The starting design is an 82-residue minibinder that finds no well-defined position on its target, a metal-binding protein from Rhodobacterales. All structures and effects on binding described here are computed, and none has been tested experimentally.

Target sequence: MWTDQTHFYAATDCKYLGRPCPAAERMIAKLAEAMTKAKPLTQEDFEITGTTALDGCPRNCPAQFAASHDRIRLYCGVGEEAPREGLDRFADAILSRDGTGFAASKLDTRPCALMEALPKTAAARQAEQMLAL

Starting binder: MELLLFIFPPDPDRIIIEIYIRKDGNGKFKLRIRFTLPNDDIKKIRKHIVLLMLLIYFTMYGGKSEDSEDVEKFLKELEKLI

Modelled complex:
């Protein structure tokens, strides 16, 4: 887990690297920056989705992403063919302490890594800015 | 570089804009982005929507080289068209 001025970030290890993927870390940070820049120009329900190549990954993994002003997710090692609904349920199970149960064996294309960015509250940003002084 | 911009006809509530950038040697796009926007906004601020899409694209990819100042200058010029 790590943070910047605008978001909290969480990542799984990449199953091929044994650690969080640096290429994916760079990509989700860029997505977070883009959504931050877009926020004053868009409504609350603005969303982008798509796929991208993860340049700098030793395997040149593709990644599927979905970004809104409330949440950004990046699914590594899967392309546009992987159903978003299944990926979201997989991420909910991995990141949730509830353990609501999703059989990962039911997922046709399993991501090799998962990343999530959640926006900081206004209070958290203000507290960090005061500490940086 | 191949850049394709594709806008679906509006439905009552939403408009979808797709951007496809550069095919590799295997015919796959290196980047595919889909934007979903409220339809009532797009009728009023069409040039603003173009600027938004360029802002997001260049934020994601345009800052990798020394051309980040060129991206910001380009965005400023587009704002004058709104």
């Amino acid at each position: 887990m790590w943070t910047d001025q605008t978001h909290f970030y969480a990542a799984t290890d990449c199953k091929y690297l044994g650690r969080p993927c640096p290429a994916a870390e760079r990509m989700i940070a860029k997505l977070a920056e883009a959504m931050t820049k877009a926020k004053p120009l868009t409504q609350e329900d603005f969303e982008i989705t798509g796929t991208t190549a993860l340049d700098g990954c030793p395997r040149n993994c593709p990644a599927q992403f979905a970004a809104s002003h409330d949440r950004i997710r990046l699914y590594c090692g899967v392309g546009e063919e992987a159903p978003r609904e299944g990926l979201d349920r997989f991420a909910d199970a991995i990141l949730s302490r509830d353990g609501t149960g999703f059989a990962a064996s039911k997922l046709d294309t399993r991501p090799c890594a998962l990343m999530e960015a959640l926006p900081k509250t206004a209070a958290a940003r203000q507290a960090e800015q005061m500490l940086a002084l | 570089m191949e850049l394709l911009l594709f806008i679906f006809p509006p439905d009552p509530d939403r408009i979808i804009i797709e951007i496809y950038i550069r095919k590799d040697g295997n015919g796959k796009f290196k980047l595919r982005i889909r934007f979903t926007l409220p339809n009532d906004d797009i009728k009023k601020i069409r040039k603003h929507i173009v600027l938004l899409m360029l802002l997001i694209y260049f934020t994601m990819y345009g800052g990798k080289s020394e051309d980040s100042e060129d991206v910001e200058k380009f965005l400023k010029e587009l704002e004058k068209l709104i």

Each variant is made from, and compared with, the best design so far, called the template. Edits are always to the binder.

If leucine 55 is changed to phenylalanine, the binder is predicted to bind less strongly. This edit puts a larger, aromatic side chain on the first helix, but neither version docks reliably, so contacts cannot explain the drop.

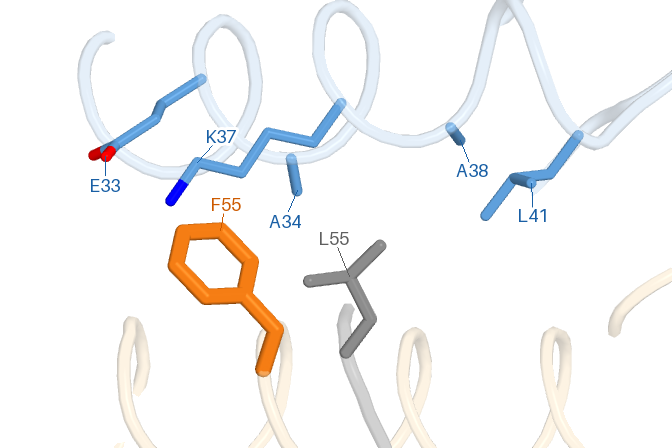
Leucine 55 (gray) to phenylalanine (orange), with target Glu33, Ala34, Lys37, Ala38 and Leu41 in blue. Each close-up shows one of several predicted models, with close polar atoms joined by dashes; the text counts only contacts that most of the models share.

With arginine 32 changed to glutamine, predicted binding is reduced. The binder's third strand loses a positive charge, and its placement on the target remains unresolved.

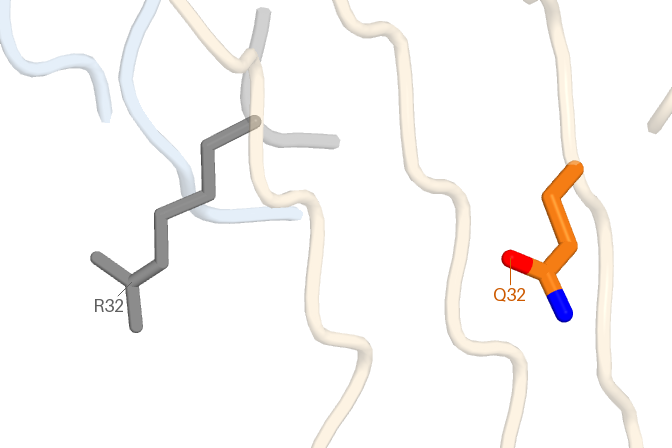
Arginine 32 to glutamine, with no target residue near enough to draw.

The sequence containing both arginine 32 to tyrosine and threonine 36 to asparagine is expected to bind more loosely. Both edits lie on the third strand. There are no dependable contacts to compare, and their effects cannot be separated.

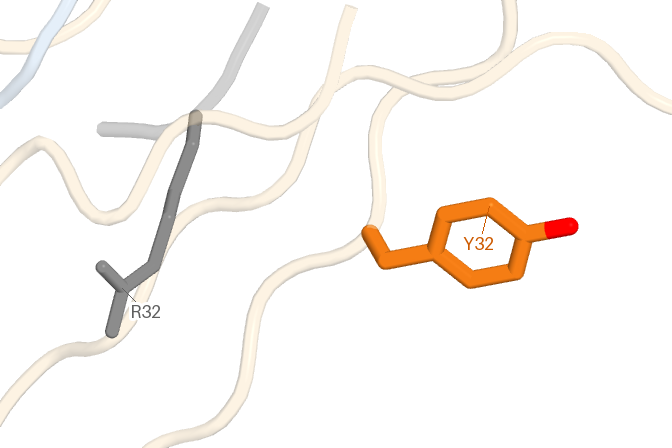
Arginine 32 to tyrosine, with no target residue within drawing range.

Changing leucine 52 to aspartate is predicted to weaken binding. A hydrophobic side chain on the first helix becomes a short, charged one that generally suits helices poorly. That may contribute, although the complex is too uncertain to show a cause.

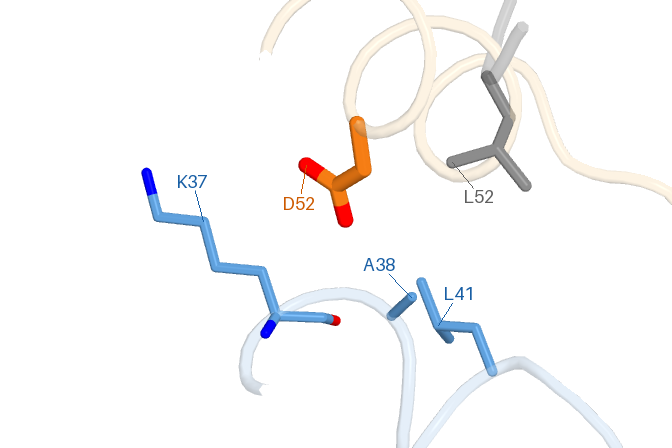
Leucine 52 to aspartate, with target Lys37, Ala38 and Leu41.

With arginine 14 changed to alanine, modeled binding is reduced. The second strand loses a long, charged side chain, and again no settled interface accounts for the result. The starting design is still the template.

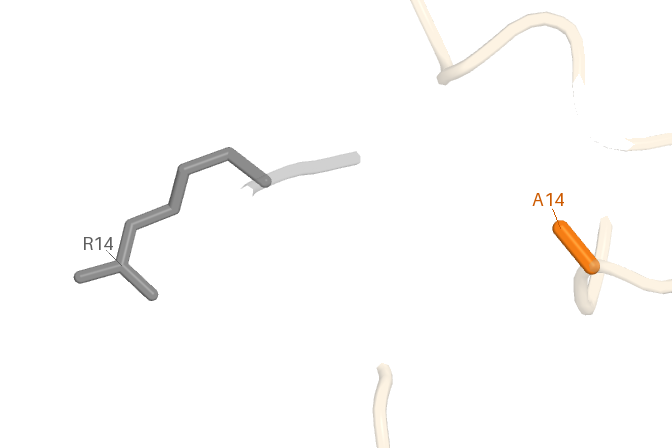
Arginine 14 to alanine, with no target residue close enough to appear.

The sequence containing leucine 55 to glutamate is predicted to bind far more tightly, and it becomes the template. The binder now has a defined position, with its third strand paired to a target strand and its first helix against a target helix. Glu55 itself only grazes target Lys37 and Leu41, so its contacts hardly explain so large a gain. One possibility is that a negative charge near Lys37 suits this edge of the interface better than hydrophobic leucine or phenylalanine.

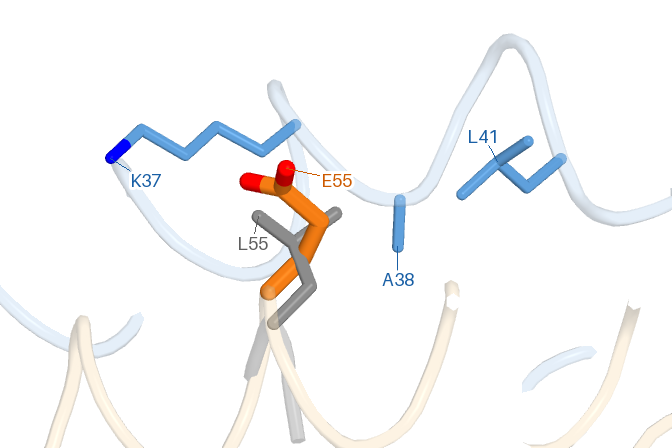
Leucine 55 to glutamate, with target Lys37, Ala38 and Leu41.

If arginine 32 is changed to lysine, the binder is expected to bind much less strongly. In the template, Arg32 forms a salt bridge with target Glu47 and a backbone hydrogen bond with target Thr49. Lysine keeps the charge, yet the variant no longer docks reliably. Arginine's longer reach and broad hydrogen-bonding end may therefore matter beyond charge alone.

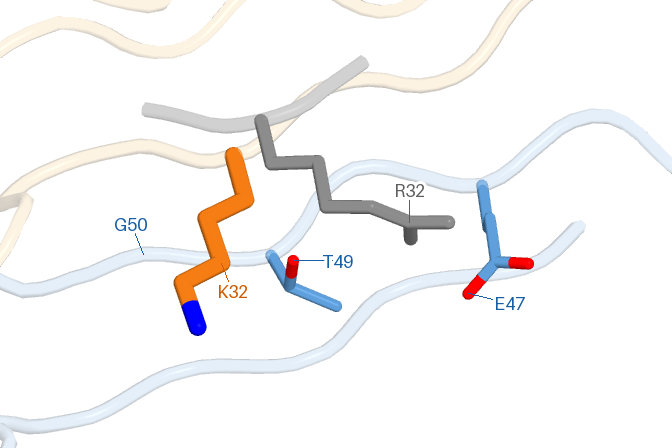
Arginine 32 to lysine, with target Glu47, Thr49 and Gly50.

With phenylalanine 35 changed to isoleucine, predicted binding is sharply reduced. Phe35, on the binder's third strand, rests against target Phe46, whereas the isoleucine variant has no clear placement. A smaller, branched side chain probably cannot reproduce the fit between the aromatic rings.

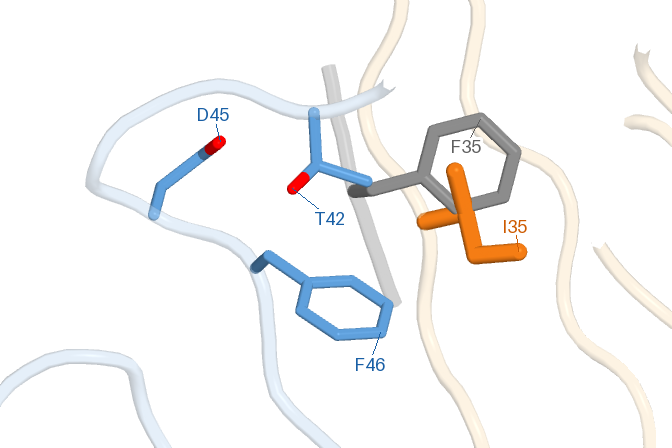
Phenylalanine 35 to isoleucine, with target Thr42, Asp45 and Phe46.

The sequence containing arginine 32 to histidine and threonine 59 to tyrosine is modeled to bind far more loosely. Binder Thr59, on the first helix, lies against target Glu33 and Ala34 and hydrogen-bonds to target Lys37. Tyrosine may be too bulky there, and histidine is unlikely to keep the salt bridge to target Glu47. The defined binding position is lost, and either edit could be responsible.

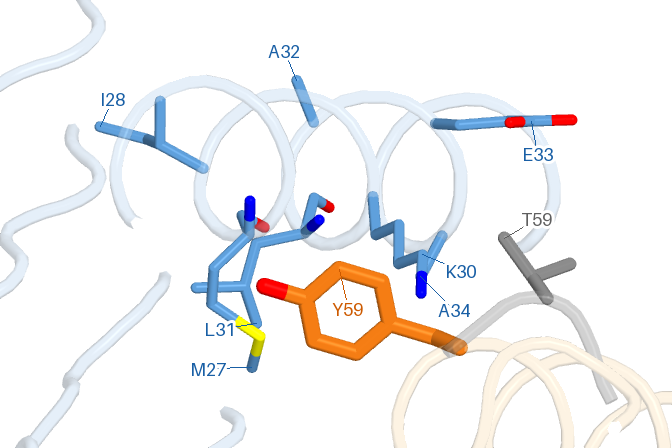
Threonine 59 to tyrosine, with target residues including Lys30, Leu31, Glu33 and Ala34.

If lysine 30 is changed to glycine, the binder is predicted to bind more strongly, and this edit is carried forward. On the third strand, binder Lys30 touches target Glu80 and forms a salt bridge with it, while its backbone hydrogen-bonds to that of target Thr51. Glycine keeps only the backbone bond, and binder Met60 also loses contact with target Phe65. These losses do not explain the gain, though glycine's flexibility might let the strands pair more easily.

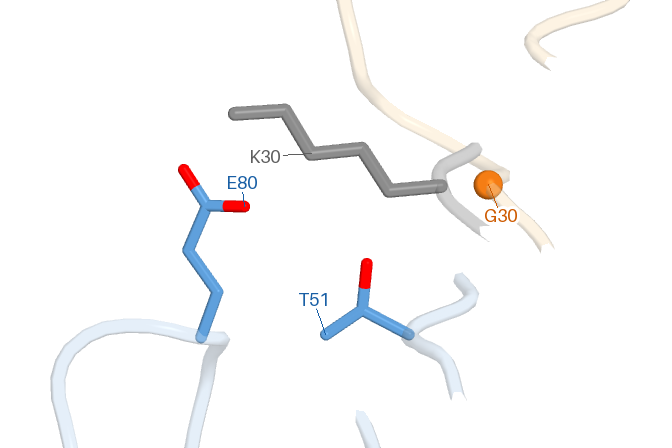
Binder lysine 30 to glycine, with target Thr51 and Glu80.

With phenylalanine 35 changed to glutamine, computed binding is greatly reduced. Glutamine still meets target Phe46, adds packing with Thr42, and hydrogen-bonds to Asp45 and the backbone of Gln43. Binder Met60 also regains target Phe65. However, binder His48 loses its hydrogen bond to the backbone of target Leu41, and binder Leu52 parts from target Thr42. Together with the isoleucine result, this suggests that the aromatic ring supports a fit that extra polar contacts cannot replace.

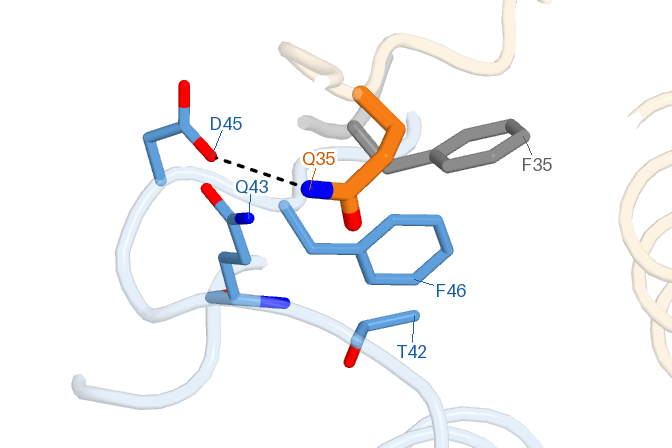
Phenylalanine 35 to glutamine, with target Thr42, Gln43, Asp45 and Phe46.

The sequence containing methionine 60 to phenylalanine is predicted to bind much more loosely. From the first helix, Met60 nestles against target Met27, Lys30 and Leu31. Phenylalanine keeps Met27 and Leu31 but trades Lys30 for Ala34, while binder Thr59 picks up target Lys30. The contacts change little for such a large loss, so a flexible chain may simply fit this surface better than a rigid ring.

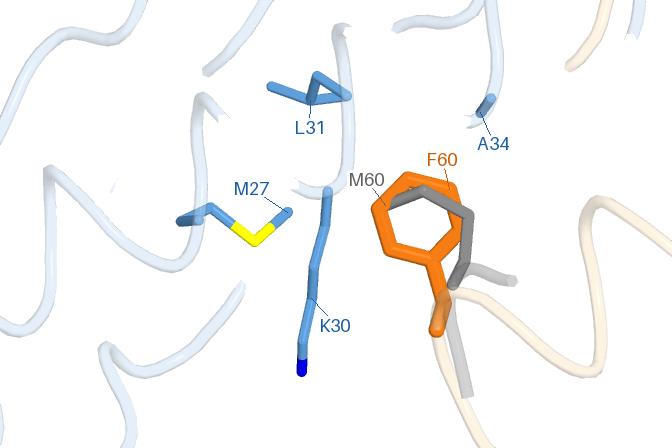
Methionine 60 to phenylalanine, with target Met27, Lys30, Leu31 and Ala34.

Changing leucine 52 to lysine is expected to make binding far weaker. Leu52 sits against target Ala38, Leu41 and Thr42, and with lysine the binder has no settled position. This largely nonpolar patch probably tolerates charge poorly, which is also consistent with the earlier aspartate variant.

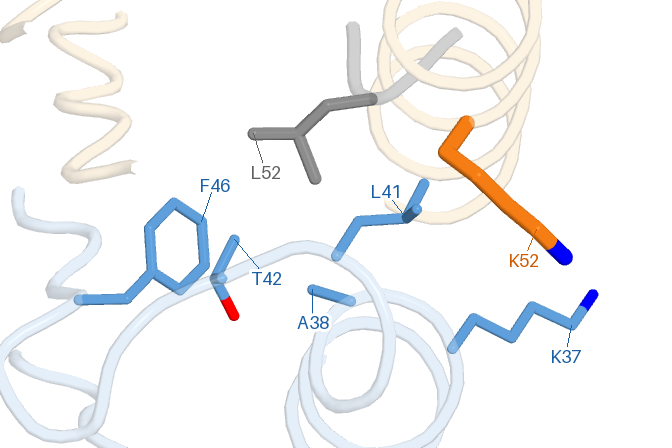
Leucine 52 to lysine, with target Lys37, Ala38, Leu41, Thr42 and Phe46.

With arginine 32 to histidine applied alone, predicted binding is sharply reduced. The backbone bond to target Thr49 survives and binder Met60 regains target Phe65, but the salt bridge to target Glu47 disappears. Histidine is shorter and mostly uncharged. Because the strands still pair, the loss points to arginine's particular grip on Glu47, in line with the other replacements at this position.

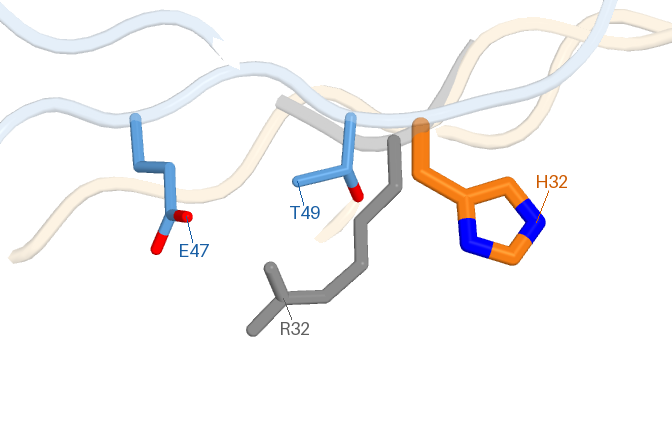
Arginine 32 to histidine, with target Glu47 and Thr49.

The sequence containing arginine 14 to serine is modeled to bind far more loosely. Arg14 makes no persistent contact with the target, yet the variant loses its defined placement, so direct contacts offer no explanation. Since alanine also fares worse here, arginine may help indirectly, through the binder's fold or overall charge.

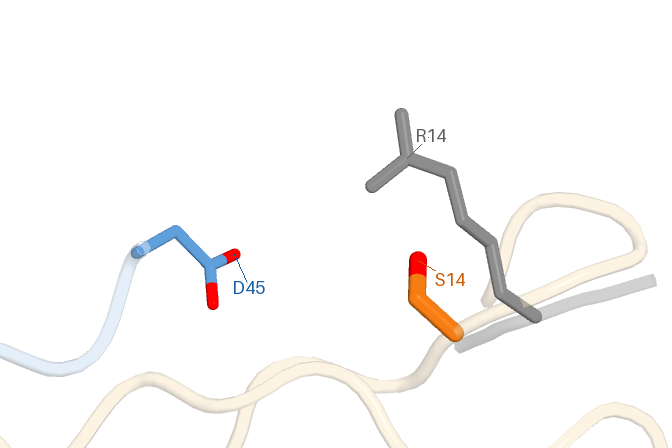
Arginine 14 to serine, with target Asp45.

If phenylalanine 29 is changed to asparagine and leucine 51 to glutamine, the binder is predicted to bind more strongly, and both edits are kept. Phe29, in the loop before the third strand, lies against target Met27, Thr51, Thr52 and Phe65. Asparagine retains only the packing with Thr52, but hydrogen-bonds to that residue and to the backbone of target Ala53. Neighboring binder Lys28 gains a hydrogen bond from its backbone to target Thr51. On the first helix, Gln51 settles against target Leu41, which leucine only brushes. The gain could come from the loop, the helix or both.

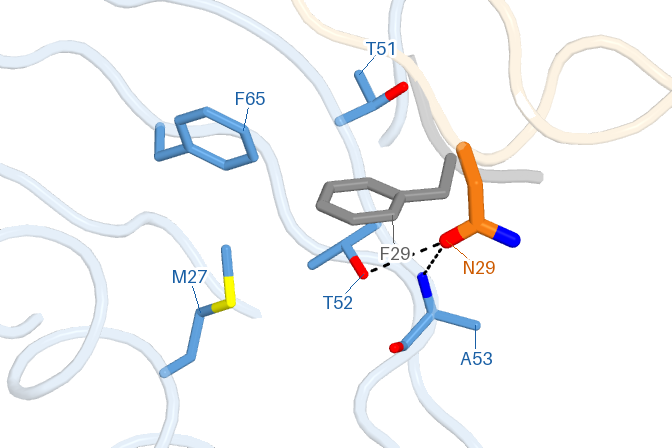
Phenylalanine 29 to asparagine, with target Met27, Thr51, Thr52, Ala53 and Phe65.

This variant is the best design overall, with a confidently modeled interface and far stronger predicted binding than the start. It carries leucine 55 to glutamate, lysine 30 to glycine, phenylalanine 29 to asparagine and leucine 51 to glutamine.

Final binder: MELLLFIFPPDPDRIIIEIYIRKDGNGKNGLRIRFTLPNDDIKKIRKHIVQLMLEIYFTMYGGKSEDSEDVEKFLKELEKLI

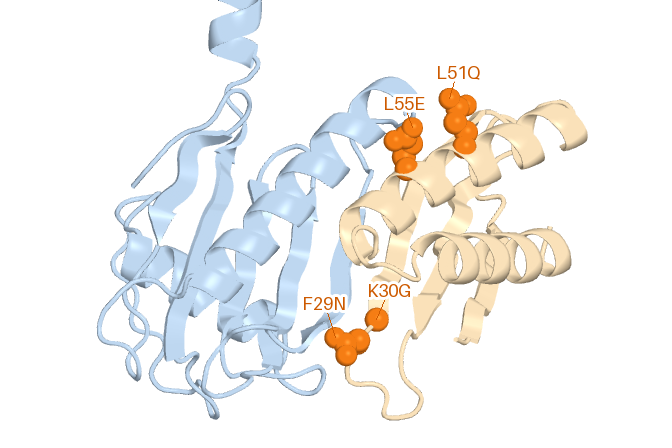
The final complex, with the target pale blue, the binder pale orange and side chains that differ from the start as orange spheres.

Against this target, the predictions favor a binder that pairs a strand with the backbone of target Glu47, Thr49 and Thr51 and lays a helix along the target surface from Met27 to Leu41. On the binder's strand, they favor arginine at 32 for target Glu47, phenylalanine at 35 for target Phe46, and glycine over lysine at 30. On its helix, they favor leucine at 52, flexible methionine at 60 and glutamate at the peripheral position 55. Binder Asn29 and Gln51 are supported only as a pair. Binder Leu31, Ile33 and Ile56 cover the target's hydrophobic Phe46, Ile48 and Phe65, while binder Thr36, His48 and Thr59 add hydrogen bonds, although none of these is varied alone.

The predictions disfavor charge at binder position 52, phenylalanine at 55 or 60, and loss of the ring at 35. They also argue against replacing Arg32, even with lysine, or shortening Arg14 merely because it makes no lasting contact with the target.